Side-chain replacements in a minibinder against a Microbacteriaceae Rieske domain-containing protein

The binder covers a surface of this Rieske domain-containing protein where strands and helices present nonpolar side chains, bordered by loops with many polar and charged ones. All structures and outcomes here are computed predictions, with no affinity measurements behind them.

Target sequence: MVLPFPPDCPPDDAVSMEGTFYRLAVRGLAVDDSTTPACWLRPYETRKGDLYAKEHECAAHGLSLFGSKDDLDEARDINPRIAAKPVAAVTITTADGVLKHTPTDASASHHDWWTEPYDLIPEAIIIEAPREVA

Starting binder, 74 residues: MSSFFSNFEFYYWFLEDEIDEILKLVKNGNFEEVKEKIEKLVNSFGKYFSEKTLREMVEMILMFIENFMEKLKQ

This is the structural model for those sequences.
């Protein structure tokens, strides 16, 4: 069950954006499949979700998205578990919440997305199959 | 403050299996093995990630350890 955002969340510097973003999806989905709700679990909803520190609670309510599929390709080259996941594309409009650009060394195009409504399960389609072989 | 822990899902994708193993070692009190496993992880990922990113990954692991130990007290 998805919960409302904690106090002071989303961050004041998150802004509405629009465009196509990319996300790793759950295993077993094929190109042209629709994503499932399991693809859109916020970090606090995962099996380790109760282990987040309170000061990270806002971040744990956001979803990771990538502005460039190339970032996911690099990550998939490093880690076979990441390579085993298919890639989804999601089209975001300014009505779908707010995003913050949160780059790392591993991903210059990384964003956090706080959806509107807070429990949105977006419609998205698998555009790329996993690389993992046996 | 930077929201670098909001990138945490990305780091978690890299580290999920190692974190699972580390928490099992913590539950069993095998803290020397925890130290060795973190050191091995830092060496392995050091060729892909900056010192800043490695520190963030280690901080995430330590957060999970601390909160898991707190949970075990209850």
């Amino acid at each position: 069950m998805v919960l409302p955002f904690p106090p002071d969340c989303p961050p004041d510097d998150a802004v509405s954006m629009e465009g196509t973003f990319y996300r790793l999806a759950v295993r077993g989905l094929a190109v042209d499949d629709s994503t499932t709700p399991a693809c859109w679990l916020r970090p606090y909803e995962t099996r380790k979700g109760d282990l987040y520190a309170k000061e990270h609670e806002c971040a744990a309510h956001g979803l990771s998205l990538f502005g460039s599929k190339d970032d996911l390709d690099e990550a998939r080259d490093i880690n076979p578990r990441i390579a085993a996941k298919p890639v989804a594309a999601v089209t975001i409009t300014t009505a779908d919440g707010v995003l913050k650009h949160t780059p790392t060394d591993a991903s210059a195009s990384h964003h956090d997305w706080w959806t509107e409504p807070y429990d949105l399960i977006p419609e998205a389609i698998i555009i790329e199959a996993p690389r993992e072989v046996a | 403050m930077s929201s670098f822990f909001s990138n945490f899902e990305f780091y978690y994708w890299f580290l999920e299996d190692e974190i699972d193993e580390i928490l099992k070692l913590v539950k069993n009190g095998n803290f020397e093995e925890v130290k060795e496993k973190i050191e091995k992880l830092v060496n392995s990922f050091g060729k892909y990630f900056s010192e800043k990113t490695l520190r963030e990954m280690v901080e995430m692991i330590l957060m999970f350890i601390e909160n898991f130990m707190e949970k075990l007290k209850q």

Initially, the binder's first helix sets Phe8 against target Pro43 and Tyr52, Phe10 and Trp13 against target Phe66, and Phe14 against target Ile78 and Ile82. Its second helix also reaches target Ile78, and its third runs along the target loop bearing Lys48 and Leu51. Each variant is made from, and compared with, the best binder so far, called the incumbent.

1. Serine 3 to leucine, in the binder's N-terminal loop, is predicted to be neutral. The serine has no steady partner, whereas leucine rests on target His56. This added contact brings no evident advantage, and the starting design remains the incumbent.

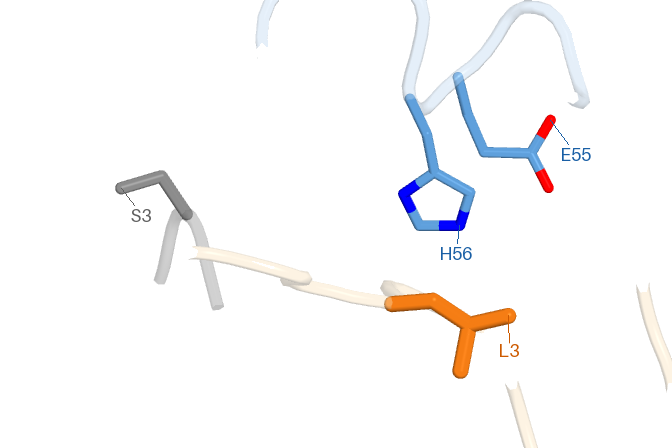
Serine 3 to leucine near target Glu55 and His56, with the old side chain in gray (overlaid on the new pose), the new one in orange and target residues in blue. Only one of the repeated predictions is pictured each time, with dashes for its possible hydrogen bonds; the text goes by what most predictions agree on, which may be fewer bonds.

2. Serine 3 to tyrosine, phenylalanine 14 to tryptophan, leucine 23 to serine and phenylalanine 49 to methionine are together expected to hurt. In the incumbent, Phe14 lies among target Ala75, Ile78, Asn79 and Ile82, Leu23 meets target Lys48, and Phe49 meets target Ala106. The variant cannot be placed reliably, so the cause is unresolved.

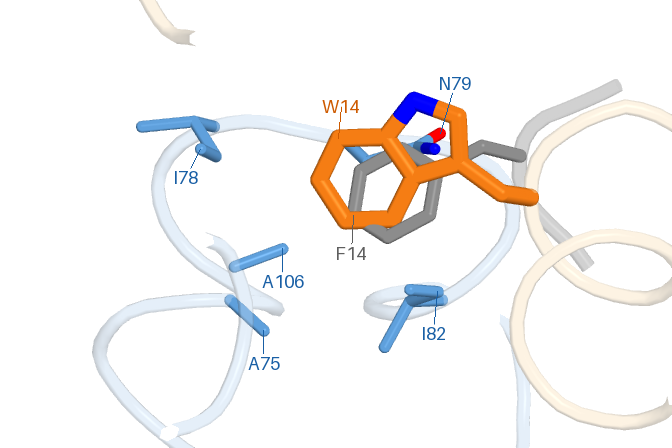
Phenylalanine 14 to tryptophan, with target Ala75, Ile78, Asn79 and Ile82.

3. Aspartate 20 to glutamate, in the first helix, ranks about level with the incumbent and is not kept. The longer acid retains the salt bridge to target Lys48 but not that to target Arg47, and binder Tyr12 loses its hydrogen bond to the lysine. The lost interactions may contribute little.

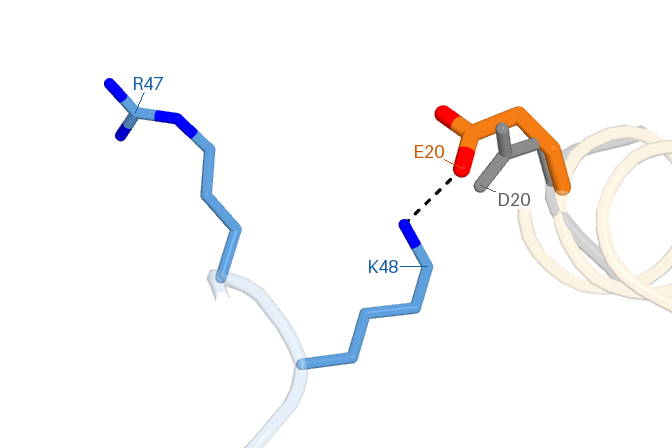
Aspartate 20 to glutamate beside target Arg47 and Lys48.

4. For threonine 53 to lysine with asparagine 67 to methionine, both in the third helix, the predicted effect is negative. The original residues hydrogen-bond to target Asp105 and the backbone of target Leu51, respectively. Methionine's side chain cannot donate such a bond, but without a dependable model neither replacement can be singled out.

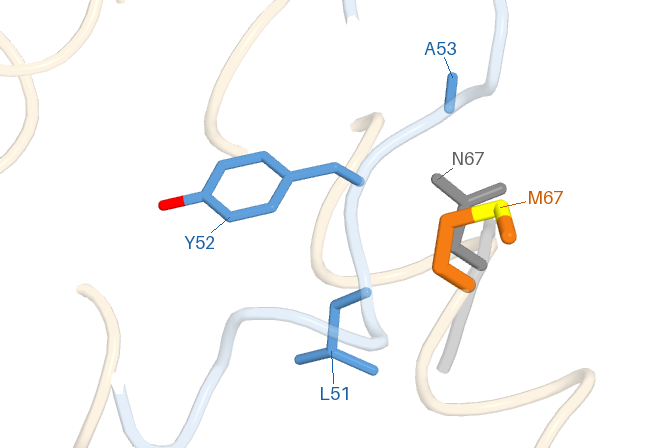
Asparagine 67 to methionine, with target Leu51, Tyr52 and Ala53.

5. Tryptophan 13 to leucine, in the first helix, is predicted to stabilize the complex. Leucine keeps the contacts with target Leu24, Ser64 and Phe66 and gives up target Ile82. Binder Phe8 gains target His56 and Ala59, while binder Asn7 trades a hydrogen bond with target His110 for one with the backbone of target Pro103. A smaller nonpolar side chain may let the helix settle better against the strands. This variant becomes the incumbent.

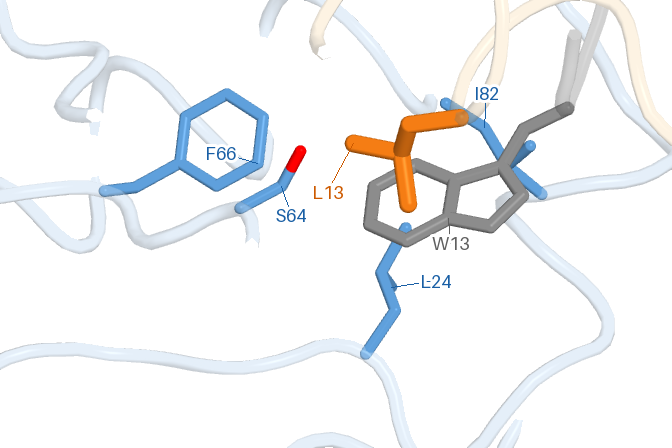
Tryptophan 13 to leucine among target Leu24, Ser64, Phe66 and Ile82.

6. Phenylalanine 8 to valine, at the start of the first helix, ranks lower. Valine still touches target Tyr52 and Ala59 and picks up Pro43, but no longer reaches His56. Binder Glu9 also loses its hold on target Gly62. The short, branched side chain probably fills this site less well than the ring.

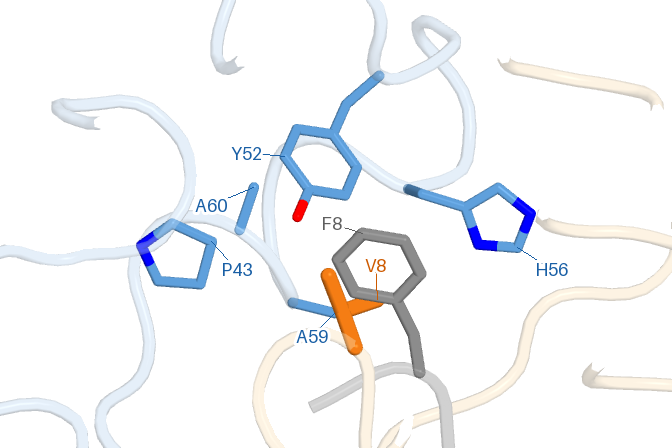
Phenylalanine 8 to valine among target Pro43, Tyr52, His56 and Ala59.

7. Glutamate 9 to arginine with methionine 60 to phenylalanine is predicted to be beneficial. Arg9 preserves the backbone hydrogen bond to target Ser64 and adds packing against target Leu63 and Ser64. Removing an acid beside target Asp112 may relieve repulsion. Binder position 60, in the third helix, has no steady target contact before or after, although an indirect contribution is possible. Both replacements are carried forward.

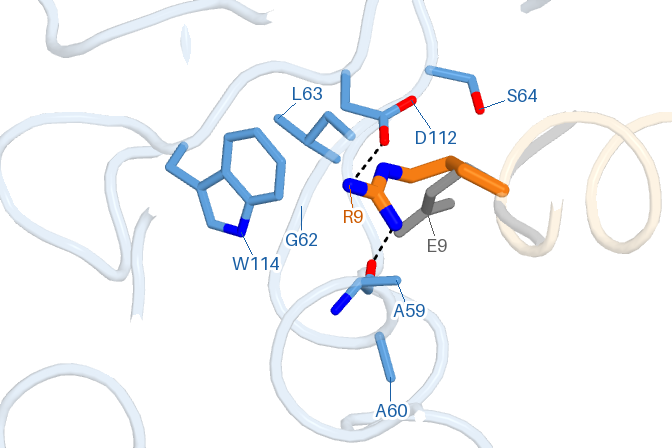
Glutamate 9 to arginine near target Gly62, Leu63, Ser64 and Asp112.

8. Glutamate 16 to aspartate with phenylalanine 49 to methionine is predicted to be strongly deleterious. The shorter acid switches its salt bridge from target Lys85 to target Lys48. In the loop after the second helix, methionine only grazes target Asp105, where phenylalanine covers target Ile78 and Ala106. Either change could account for the decline.

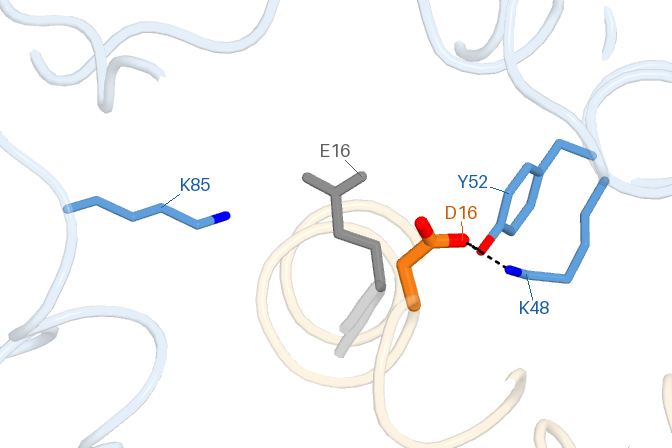
Glutamate 16 to aspartate, with target Lys48, Tyr52 and Lys85.

9. Phenylalanine 8 to tyrosine, aspartate 20 to tyrosine, threonine 53 to histidine and phenylalanine 64 to threonine together rank far lower. The binder shifts, and Tyr8 retains only target His56 of the old ring's partners. Position 20 loses its salt bridge to target Lys48, position 53 its hydrogen bond to target Asp105, and position 64 all steady contact. The cost may be spread across these sites.

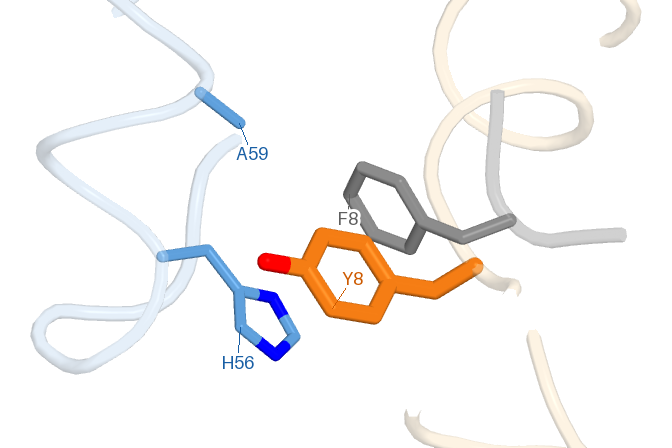
Phenylalanine 8 to tyrosine near target His56 and Ala59, with the old binder overlaid on the new pose.

10. Arginine 9 to glycine, tyrosine 12 to phenylalanine, aspartate 17 to asparagine and asparagine 67 to arginine are together expected to help. Gly9 keeps the backbone hydrogen bond to target Ser64, suggesting that the arginine side chain is dispensable. Phe12 packs against target Pro43, Thr46 and Lys48 without the hydroxyl's hydrogen bonds. Asn17 gives up salt bridges but stays on target Arg81, and Arg67 lies along target Leu51 and Tyr52 without the former hydrogen bond. The binder's N-terminal loop gains hydrogen bonds to target His56, Thr102 and Pro103. No replacement can be credited alone, and all four pass into the new incumbent.

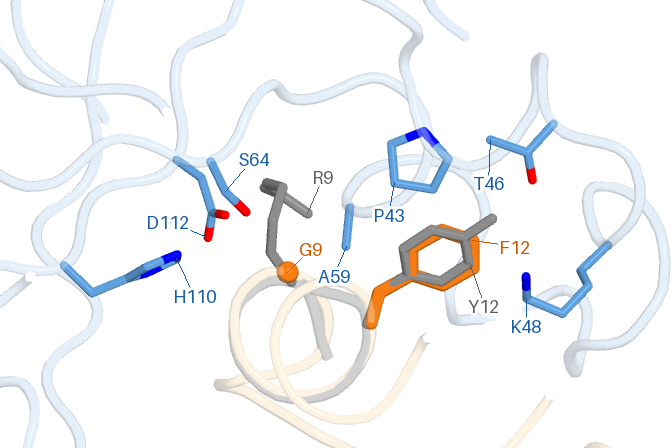
Arginine 9 to glycine and tyrosine 12 to phenylalanine, with target Pro43, Thr46, Lys48, Ser64 and Asp112.

11. Leucine 13 to glutamine with phenylalanine 64 to tyrosine is predicted to destabilize the complex greatly. Glutamine makes only glancing contacts where leucine packs against target Leu24 and Phe66, while Tyr64 keeps target Lys48 and Leu51. A polar amide on a nonpolar patch seems the likelier cause, though it is not tested alone.

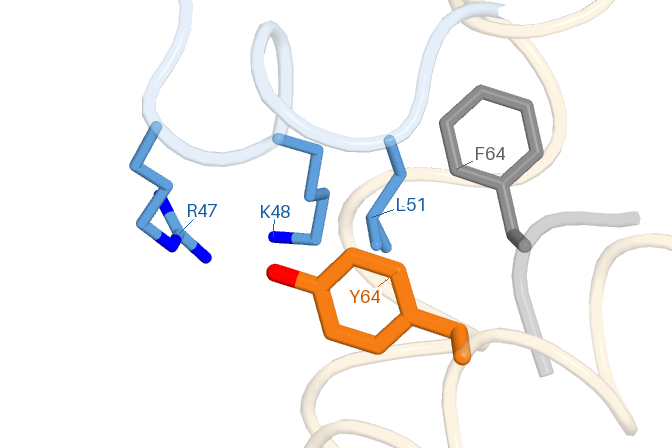
Phenylalanine 64 to tyrosine beside target Arg47, Lys48 and Leu51.

12. For asparagine 7 to tyrosine with phenylalanine 64 to glutamate, the predicted effect is strongly negative. The pair removes an amide that bonds to the backbone of target Thr102 and Pro103, and a ring that covers target Lys48 and Leu51. Both losses could matter, but the variant's placement is too uncertain to show new contacts.

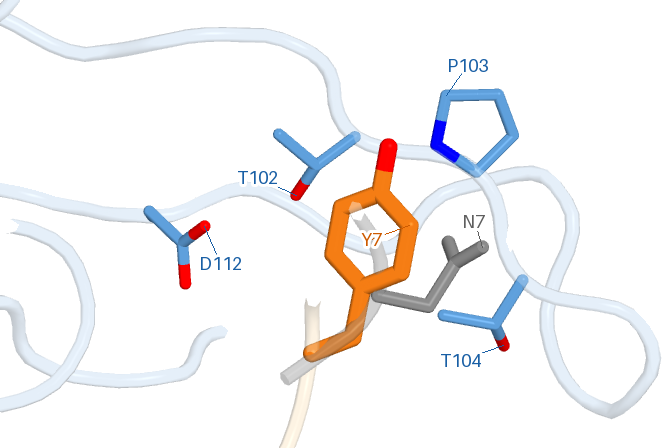
Asparagine 7 to tyrosine, with target Thr102, Pro103 and Thr104.

13. Phenylalanine 8 to glutamine is predicted to be deleterious. Glutamine hydrogen-bonds to target His56 and still touches Ala59, but leaves target Pro43, Tyr52 and Ala60. As with valine, incomplete filling of the site is a plausible cause, and the new hydrogen bond apparently does not compensate.

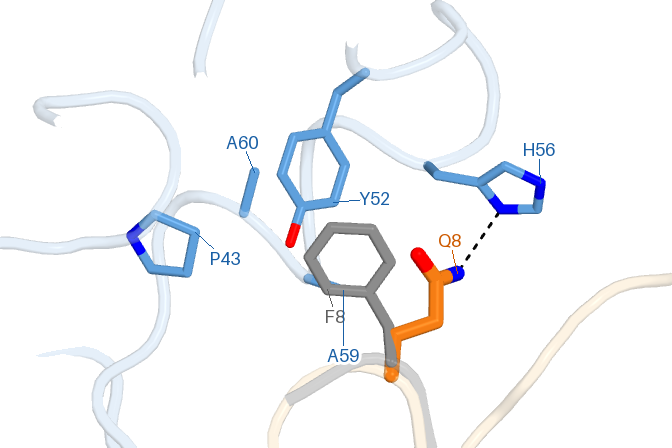
Phenylalanine 8 to glutamine among target Pro43, Tyr52, His56, Ala59 and Ala60.

14. Aspartate 20 to isoleucine with phenylalanine 64 to glutamate is expected to hurt considerably. Isoleucine forfeits the salt bridge to target Lys48, and glutamate leaves that lysine and merely brushes target Leu51. The lysine thus loses both a charged and a nonpolar partner, which may loosen the binder's grip on this loop.

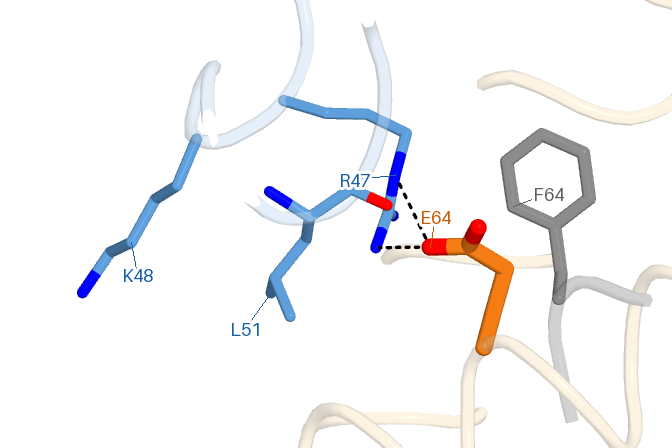
Phenylalanine 64 to glutamate beside target Arg47, Lys48 and Leu51.

15. Phenylalanine 8 to alanine, glycine 9 to asparagine, phenylalanine 45 to leucine and serine 50 to lysine together rank much lower. Besides the ring at position 8, the variant removes a ring lying on target Ile78 and Asn79 and a serine bonded to target Asp105. No trustworthy arrangement of the complex emerges, so these remain only possible causes.

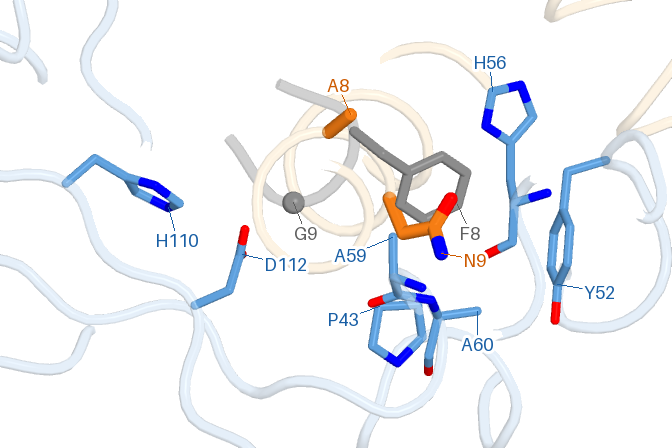
Phenylalanine 8 to alanine and glycine 9 to asparagine, overlaid on the earlier pose, with target Pro43, Tyr52, His56 and Asp112.

16. Phenylalanine 10 to glutamine with phenylalanine 12 to leucine, both in the first helix, is predicted to be highly deleterious. Gln10 forms hydrogen bonds to target Thr102 and Thr104 but loses target Phe66 and Ser107. Leu12 holds target Pro43 without reaching Thr46 or Lys48. Lost ring packing, along with hydrogen bonds lost from the binder's N-terminal loop, probably outweighs the polar gains.

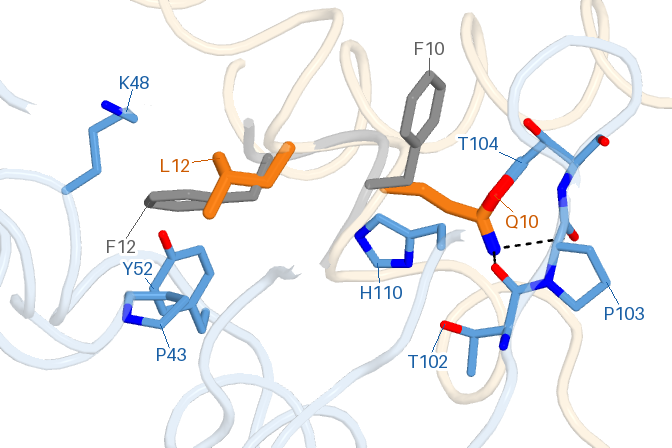
Phenylalanine 10 to glutamine and phenylalanine 12 to leucine, with target Pro43, Lys48, Thr102, Thr104 and His110.

17. Asparagine 7 to valine with tyrosine 48 to tryptophan is predicted to destabilize the complex. Valine stays against target Thr104 but cannot reproduce the amide's bonds to the backbone of target Thr102 and Pro103. Trp48, in the second helix, meets target Ile78 as tyrosine does. The contacts point toward position 7 without isolating it.

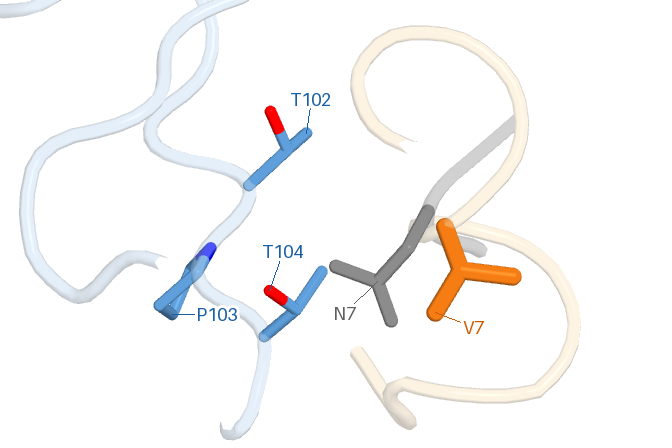
Asparagine 7 to valine beside target Thr102, Pro103 and Thr104.

18. Serine 2 to arginine, glutamate 21 to glutamine, phenylalanine 45 to isoleucine and phenylalanine 49 to alanine have a negative predicted effect. Position 2 has no steady partner in either form. Gln21 loses the salt bridge to target Arg81, Ile45 loses target Asn79, and Ala49 falls short of target Ile78 and Ala106. These losses may add up.

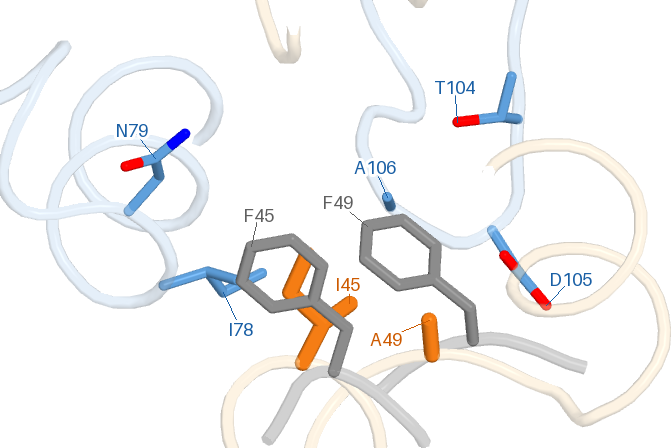
Phenylalanine 49 to alanine and phenylalanine 45 to isoleucine, with target Ile78, Asn79, Asp105 and Ala106.

19. Phenylalanine 4 to serine, phenylalanine 10 to tryptophan, glutamate 16 to leucine and glutamate 18 to tyrosine are expected to hurt substantially. Position 4 skims target His56 either way. Trp10 gains a hydrogen bond to target Ser107 but leaves target Phe66, and removing the glutamates ends their salt bridges to target Lys85 and Arg81. Poorer fit and lost charge pairing could both contribute.

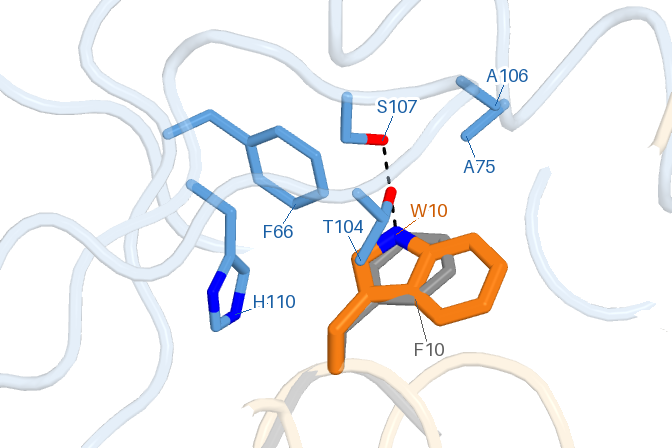
Phenylalanine 10 to tryptophan among target Phe66, Thr104, Ser107 and His110.

The best design overall is variant 10, which ranks far higher than the start and has a confidently predicted interface. It differs from the start in carrying Gly9, Phe12, Leu13, Asn17, Phe60 and Arg67.

Final binder: MSSFFSNFGFYFLFLENEIDEILKLVKNGNFEEVKEKIEKLVNSFGKYFSEKTLREMVEFILMFIERFMEKLKQ

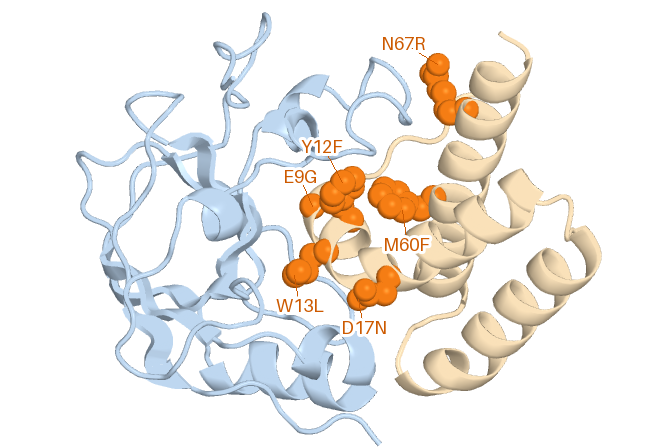
The final complex, with the target in pale blue, the binder in pale orange and side chains that differ from the start as orange spheres.

The predictions favor a nonpolar face on the binder's first helix. Single replacements give the clearest evidence: phenylalanine at position 8, spanning target Pro43, Tyr52 and His56, outranks valine and glutamine, and leucine at 13, against target Leu24 and Phe66, outranks tryptophan. Combined replacements suggest keeping phenylalanine at 10 and 12, at 14, 45 and 49 around target Ile78, and at 64 against target Lys48 and Leu51. Glycine appears sufficient at 9, where the backbone bonds to target Ser64.

Around this core, and again on the evidence of combined replacements, the predictions favor asparagine at binder position 7 for the backbone of target Thr102 and Pro103, small hydroxyl side chains at 50 and 53 for target Asp105, and acids at 16, 18, 20 and 21 facing target Lys85, Arg81 and Lys48. They disfavor shrinking the interface phenylalanines, removing those acids, or placing polar side chains on the nonpolar patches, even where a new hydrogen bond forms.